The target was a DUF3768 domain-containing protein.

Target sequence: MRWPVSVGKEKGDFGKGVSNFSEDNLMTTSAQPQTDRPNPAVIAAQNDAFRRFACLGIKPDQPIQGRLVVTQSMMEAGDGFVNAAVQAVGAFDTFEPENDPEGWHDFGAVEIQGETVFWKVDLYEADTDFRYGAEAPDDLETTMRVLTIMMARDW

Starting minibinder sequence: GIYIAEVAVLSKKKGILFSITNTLEEDPETGKLVLIKEEPSESDDEAAKRFVKGDVKNDLAVATQ

Predicted starting complex, target first:
Amino acid sequence: MRWPVSVGKEKGDFGKGVSNFSEDNLMTTSAQPQTDRPNPAVIAAQNDAFRRFACLGIKPDQPIQGRLVVTQSMMEAGDGFVNAAVQAVGAFDTFEPENDPEGWHDFGAVEIQGETVFWKVDLYEADTDFRYGAEAPDDLETTMRVLTIMMARDW
Amino acid sequence: GIYIAEVAVLSKKKGILFSITNTLEEDPETGKLVLIKEEPSESDDEAAKRFVKGDVKNDLAVATQ
């Protein structure tokens, strides 16, 4: 068995005791590409840059692929509600361990015109039609983000 | 460079109702992003499309000023 171990340090990293594999054969099922080993600070910065680009039009240092999604309930509120919510979500910066335990800056809530609005960022493996989570979430080329802004009742 | 901002409206029951793909370009003099192209997608509900399209464009604050 020479293939897997001699190169096993690739990036599928879980740095924490990564192992793996293998080629000729297939034992990749226990090597979980989506482990939580990526540096949270990197993921948080990428999520922040994407949210600020999508909501406020602020140019990110590197292109970050993703989609902004607003729920129909948000659009039906009228009176500039969506604009106010989008601007507040883009400006959100109050992450604390209690509401951001992984440190990814991927969820929050704002109050807009008396209503609670939730937002979240989900990270998907690019080119899979949003069917699979990102295997290397800090790799911008292979990660597709979806920022969803919704009323609390849409949750 | 060129930047792509995709925006979609989601119905809990119907999925994505429609989306808009904005293409933006950095203005070399100001460094700000300028909208150069807006491409709406097909929609299952024309009324929802009319209702939301205007609000989404105005509310996203993408660098279109």

All structures, and all judgments of whether a substitution strengthened, weakened or preserved binding, were computed rather than measured.

## E6Q and A8E

For E6Q with A8E, the predicted binding verdict was strongly unfavorable. In the binder's first strand, Glu6 had formed a salt bridge with target Arg67 and a backbone hydrogen bond with Leu68, while Ala8 had paired with the backbone of target Leu68 and Val70. The variant could not be placed reliably. Losing the salt bridge or crowding the paired strands with a glutamate may have been responsible, but the effects were not separated. The starting design remained the running best.

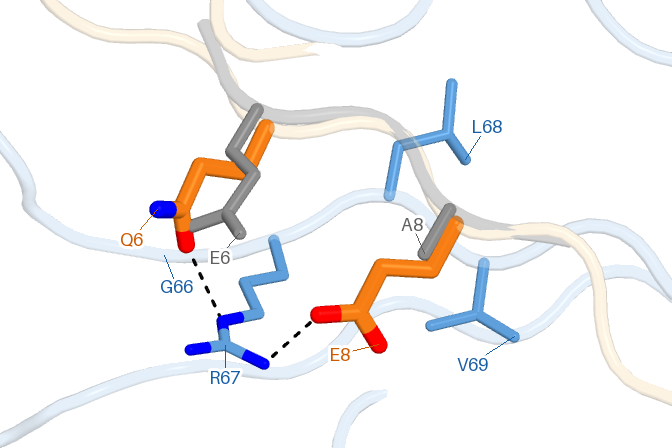
A8E and E6Q beside target Gly66, Arg67, Leu68 and Val69, with old side chains gray, new ones orange and target residues blue. Throughout, dashed lines are the polar contacts of just the one model drawn; the discussion ignores those that don't recur across predictions.

## L10K and F51M

Computationally, the binder carrying L10K and F51M bound much less favorably than the running best. Leu10, in the first strand, had rested against target Val69 and made backbone hydrogen bonds with Val70 and Gln72. Phe51, in the binder's helix, had contacted target Met75. Both substitutions altered nonpolar contacts, but without a dependable model of the complex, neither could be singled out. The pair was discarded.

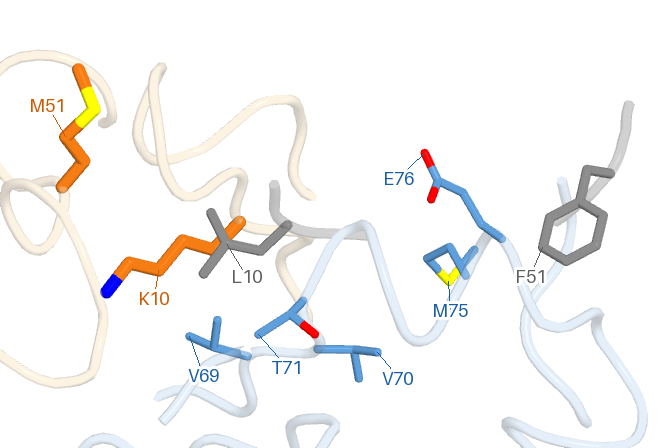
L10K and F51M with target Val69, Val70, Thr71, Met75 and Glu76.

## K12E and F51D

With K12E and F51D on the binder, predicted affinity decreased relative to the running best. Lys12, in a binder loop, had only grazed target Arg153 and Asp154, whereas Phe51 had lain against target Met75. A short, charged aspartate would be a poor partner for methionine, although the accompanying substitution and an uncertain binding pose left that explanation tentative. Neither substitution was kept.

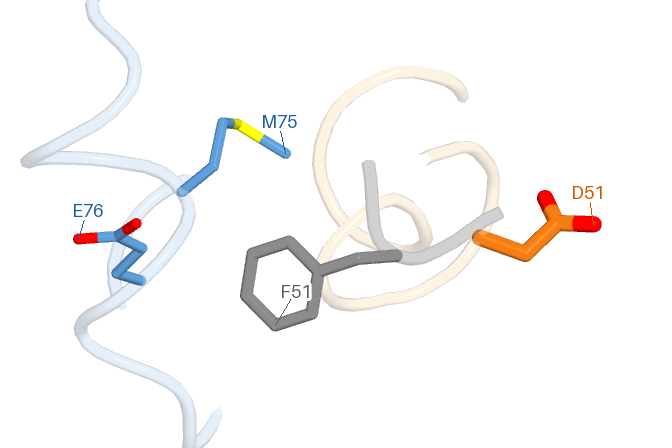
F51D near target Met75 and Glu76, with the variant laid onto the earlier design's pose.

## D55Y

For D55Y, the computed binding verdict was strongly favorable. Asp55, in the binder's helix, had made no consistent contact with the target. Tyr55 lay against target Leu68 and Val86 and hydrogen-bonded to the backbone of Ala54, suggesting that the ring covered a nonpolar patch that aspartate could not use. The binder also shifted: its Tyr3 reached target Gln62 and its Gly31 backbone bonded to target Lys59, while its Glu26 lost contact with that lysine. This variant became the running best.

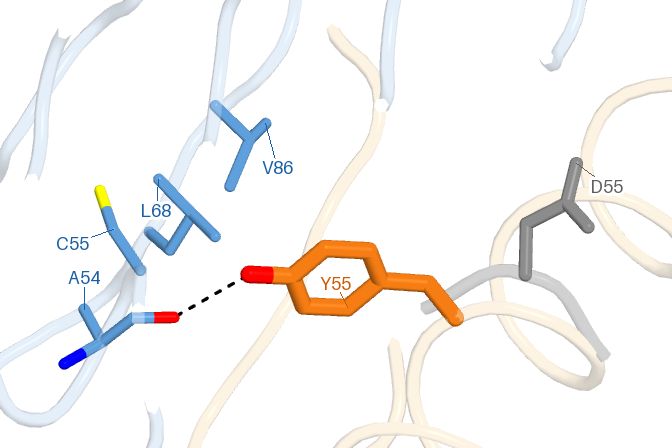
D55Y among target Ala54, Cys55, Leu68 and Val86, with the old binder laid onto the new pose.

## G54N

The binder carrying G54N was predicted to bind comparably to the running best. Neither glycine nor asparagine at this helix position engaged the target consistently, which probably explained why a polar side chain was tolerated directly beside binder Tyr55. The substitution was not carried forward.

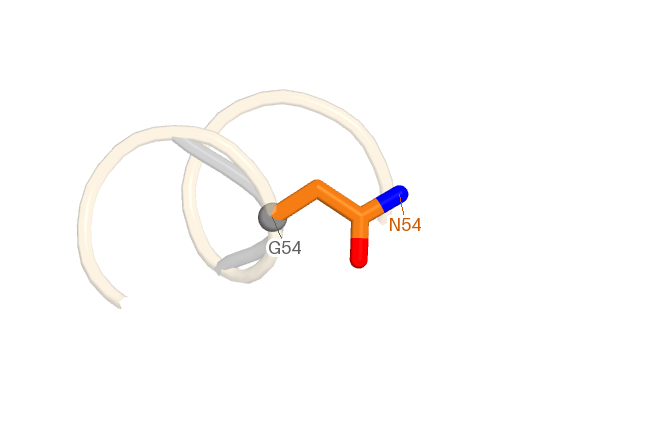
G54N on the binder, with no target residue close enough to be drawn.

## Y3K and F51Y

With Y3K and F51Y, modelled affinity fell far below that of the running best. Tyr3, in the first strand, had lain along target Lys59, Pro60, Gln62 and Pro63 and hydrogen-bonded to the Pro60 backbone. Binder Phe51 had contacted target Val70, Met75 and Val82. No reliable pose emerged for the variant. Lysine may have fitted the prolines less well than a flat ring, or the added hydroxyl at position 51 may have been costly in nonpolar surroundings. Both were dropped.

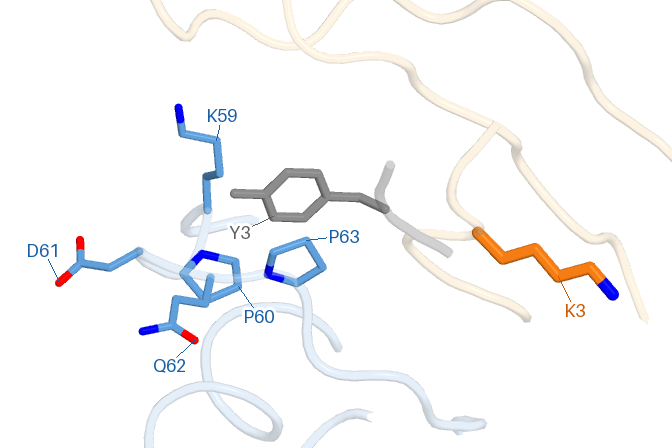
Y3K beside target Lys59 through Pro63, with the variant laid onto the earlier design's pose.

## F51R

The predicted verdict on F51R was unfavorable. Arg51 stayed against target Met75 and hydrogen-bonded to its backbone, but lacked the phenylalanine's contacts with Val70 and Val82. Elsewhere, binder Glu26 regained target Lys59, while binder Tyr3 and Gly31 lost their respective links to Gln62 and Lys59. The new hydrogen bond apparently did not make up for reduced nonpolar contact, and Phe51 was retained.

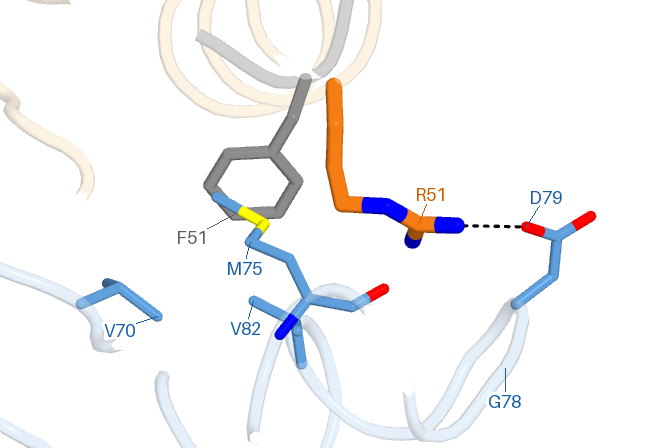
F51R with target Val70, Met75, Gly78, Asp79 and Val82.

## L24M

Computationally, the L24M variant bound about as well as the running best. Leucine and methionine at this second-strand position both made only glancing contact with target Phe53. Exchanging similarly sized nonpolar residues at the edge of the interface seemed to matter little, and the running best was unchanged.

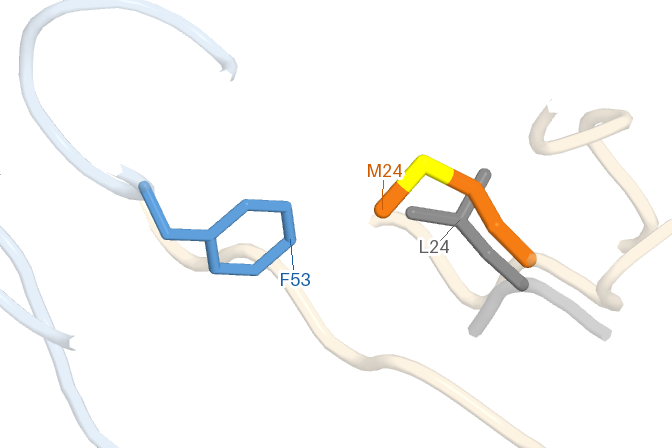
L24M near target Phe53.

## L33I and Y55M

With L33I and Y55M, predicted affinity dropped sharply relative to the running best. In the third strand, Ile33 kept leucine's contact with target Lys59 but lost Phe53. Binder Met55 reached target Val70, giving up the tyrosine's contacts with Leu68 and Val86 and its hydrogen bond to Ala54. Binder Tyr3 also lost its bond to target Pro60 and its contact with Gln62. Both replacements were hydrophobic, so shape probably mattered at one or both sites. Neither was kept.

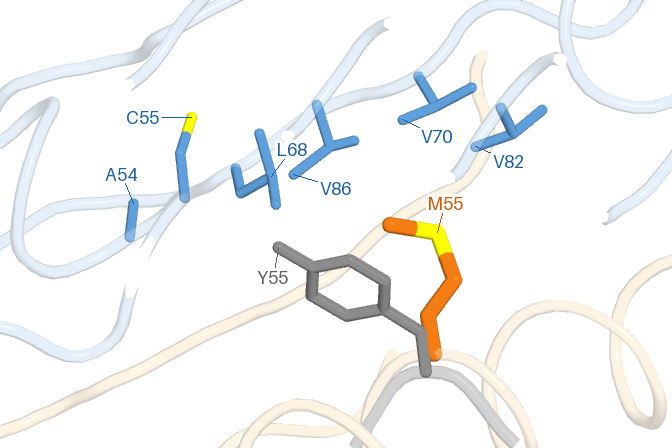
Y55M with target Ala54, Cys55, Leu68, Val70, Val82 and Val86.

## K12R and L33K

For K12R with L33K, the modelled binding verdict was strongly unfavorable. In the running best, Lys12 hydrogen-bonded to the backbone of target Asp154, and Leu33 sat against target Phe53 and Lys59. The variant's position on the target was uncertain. K12R preserved charge, whereas L33K would bring a positive charge close to target Lys59, a plausible liability that was not tested alone. The pair was set aside.

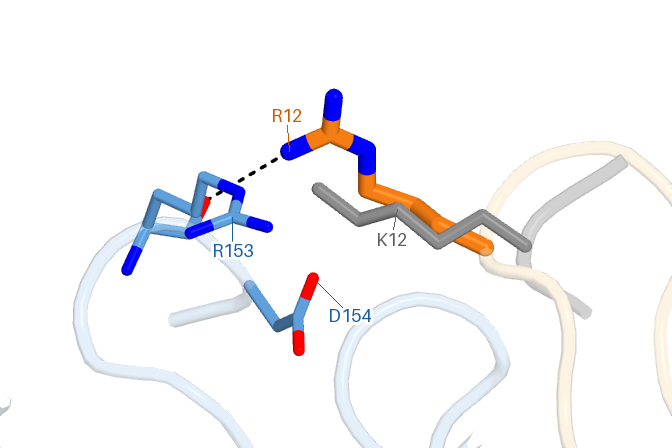
K12R beside target Arg153 and Asp154.

## I2Y and K12H

The binder carrying I2Y and K12H was computed to bind less favorably than the running best. At first-strand position 2, both isoleucine and tyrosine merely brushed target Pro63. His12 lost the lysine's hydrogen bond to target Asp154 and made only marginal contact with Arg2 and Trp3. The bond from binder Gly31 to target Lys59 also disappeared. These losses may have accounted for the decline, and neither substitution was retained.

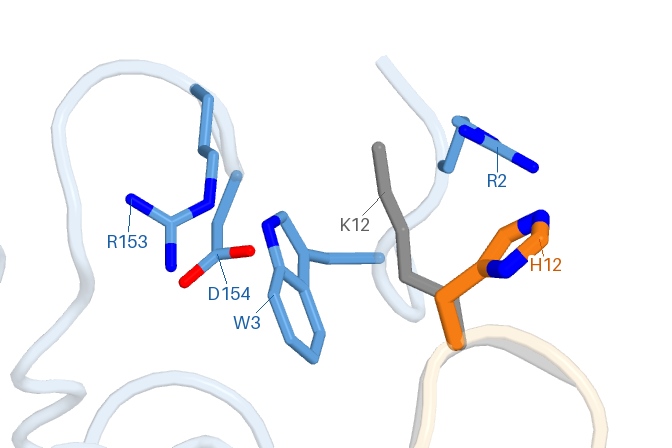
K12H with target Arg2, Trp3, Arg153 and Asp154.

## A48Q

With A48Q in the binder's helix, expected affinity decreased greatly relative to the running best. Ala48 had lightly touched target Met75, whereas Gln48 found no steady partner and the binder shifted. Binder Ser11, Ile16 and Glu26 gained contacts with target Gln72, Trp3 and Lys59, respectively. However, binder Tyr3 lost its Pro60 hydrogen bond and Gln62 contact, and Gly31 lost its bond to Lys59. The earlier arrangement may have lacked room for glutamine. Ala48 was kept.

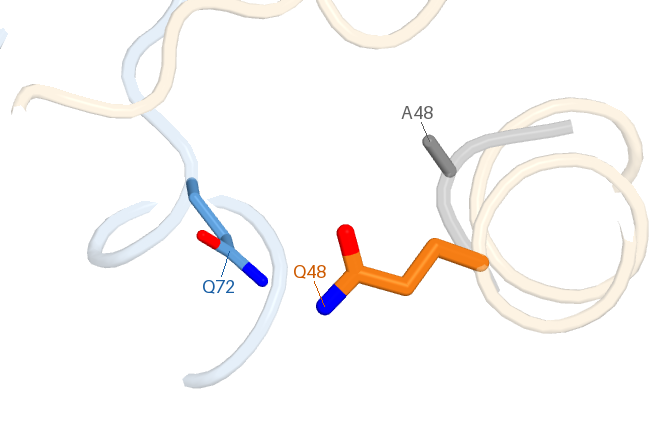
A48Q and target Gln72, with the old binder laid onto the new pose.

## A5L and Y55F

For A5L with Y55F, the predicted binding verdict was strongly favorable. Ala5, in the first strand, had scarcely reached target Phe53, whereas Leu5 nestled against Phe50, Phe53 and Ala54. Binder Phe55 kept the contacts with target Leu68 and Val86 but lost the hydrogen bond to Ala54. Binder Ile4 gained backbone hydrogen bonds with target Ile64 and Gly66 and contact with Gln65, while binder Tyr3 and Gly31 released target Lys59.

Fuller nonpolar packing and longer strand pairing probably outweighed the losses, although the contribution of each substitution was not isolated. Both were carried forward in the new running best.

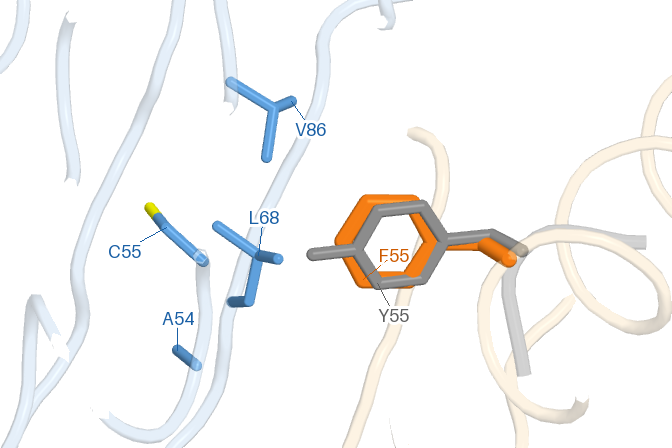
Y55F among target Ala54, Cys55, Leu68 and Val86.

## L10K

Computationally, the binder carrying L10K bound comparably to the running best. Lys10 lost the leucine's contact with target Trp3 but preserved contact with Val69 and the backbone hydrogen bonds with Val70 and Gln72. Its aliphatic stem may have stood in for leucine. This pointed toward F51M as the cause of the earlier decline with L10K and F51M, although the rest of the binder had since changed. Leu10 was retained.

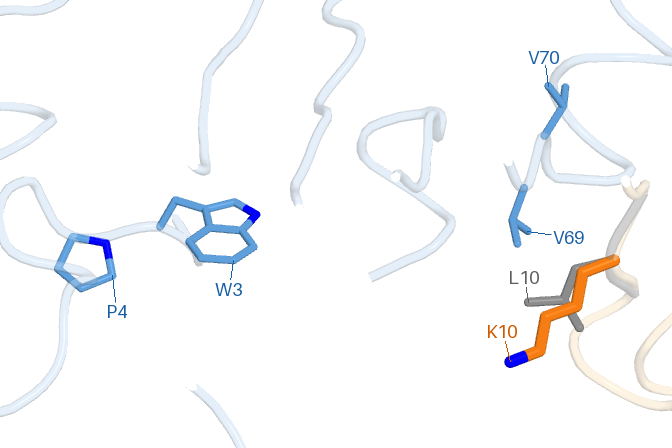
L10K beside target Trp3, Pro4, Val69 and Val70.

## L5W

With L5W on the binder, predicted affinity fell steeply relative to the running best. Trp5 contacted target Phe53 but no longer Phe50 or Ala54, and neighboring binder Ile4 lost its backbone bond with target Ile64 and its contact with Gln65. The indole was probably too bulky for the space leucine occupied, disturbing the adjacent strand pairing. The substitution was discarded.

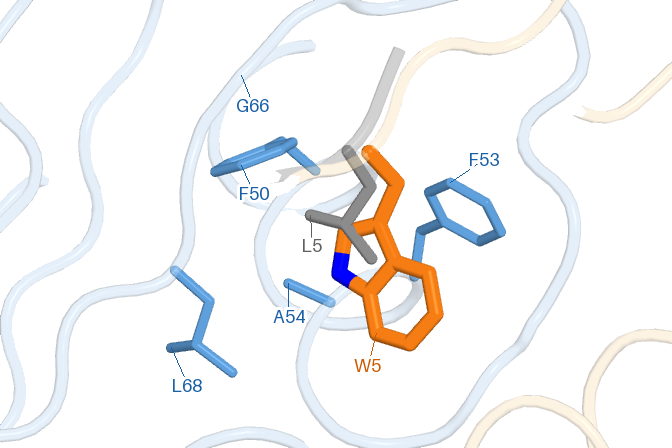
L5W with target Phe50, Phe53, Ala54, Gly66 and Leu68.

## L33E

The computed verdict on L33E was strongly unfavorable. Like leucine, Glu33 contacted target Phe53 and Lys59, so the local contacts did not explain the result. Elsewhere, binder Asp59 and Val62 lost their interactions with target Gly57. Shielding a carboxylate from water beside the phenylalanine, with no salt bridge to Lys59, may also have been costly. Leu33 was kept.

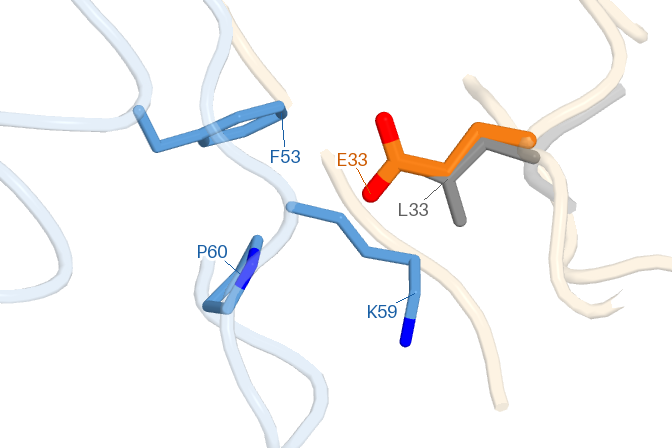
L33E beside target Phe53, Lys59 and Pro60.

## Overall best design

The best design was the A5L and Y55F variant, which differed from the starting sequence by A5L and D55F and was predicted to bind far better than the start, with a confidently modelled interface.

Final sequence: GIYILEVAVLSKKKGILFSITNTLEEDPETGKLVLIKEEPSESDDEAAKRFVKGFVKNDLAVATQ

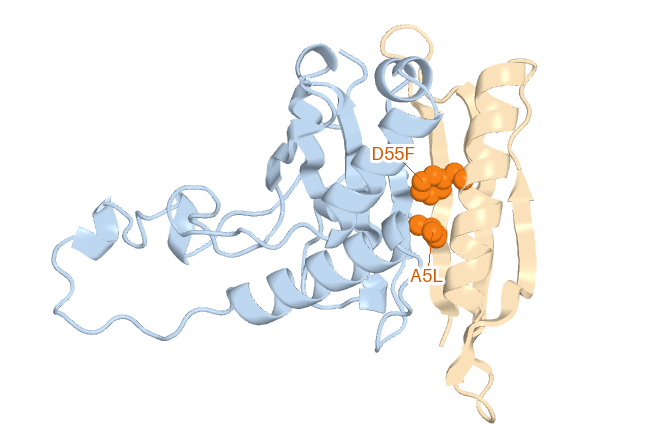
The final complex, with the target pale blue, the binder pale orange and side chains that differ from the start as orange spheres.

## What the target favored

The predictions favored a binder whose first strand paired with the target's backbone from Ile64 to Gln72, through binder positions 4, 6, 8 and 10. Along that strand, the best design placed a medium-sized hydrophobic residue, Leu5, against target Phe50, Phe53 and Ala54. It also kept aromatic Tyr3 on the target's Pro60 to Pro63 loop, acidic Glu6 beside target Arg67, and small Ala8, although these three were changed only in paired substitutions.

In the binder's helix, the predictions favored aromatic rings: phenylalanine at 51 against target Val70, Met75 and Val82, and phenylalanine or tyrosine at 55 against target Leu68 and Val86. Leucine was preferred at binder position 33, beside target Phe53 and Lys59.

The models argued against charged residues at binder positions 33 and 51, aspartate at 55, tryptophan at 5 and glutamine in place of the small Ala48. Every variant that replaced binder Lys12 also fared worse, though each carried another substitution. L10K, L24M and G54N were tolerated but offered no predicted gain.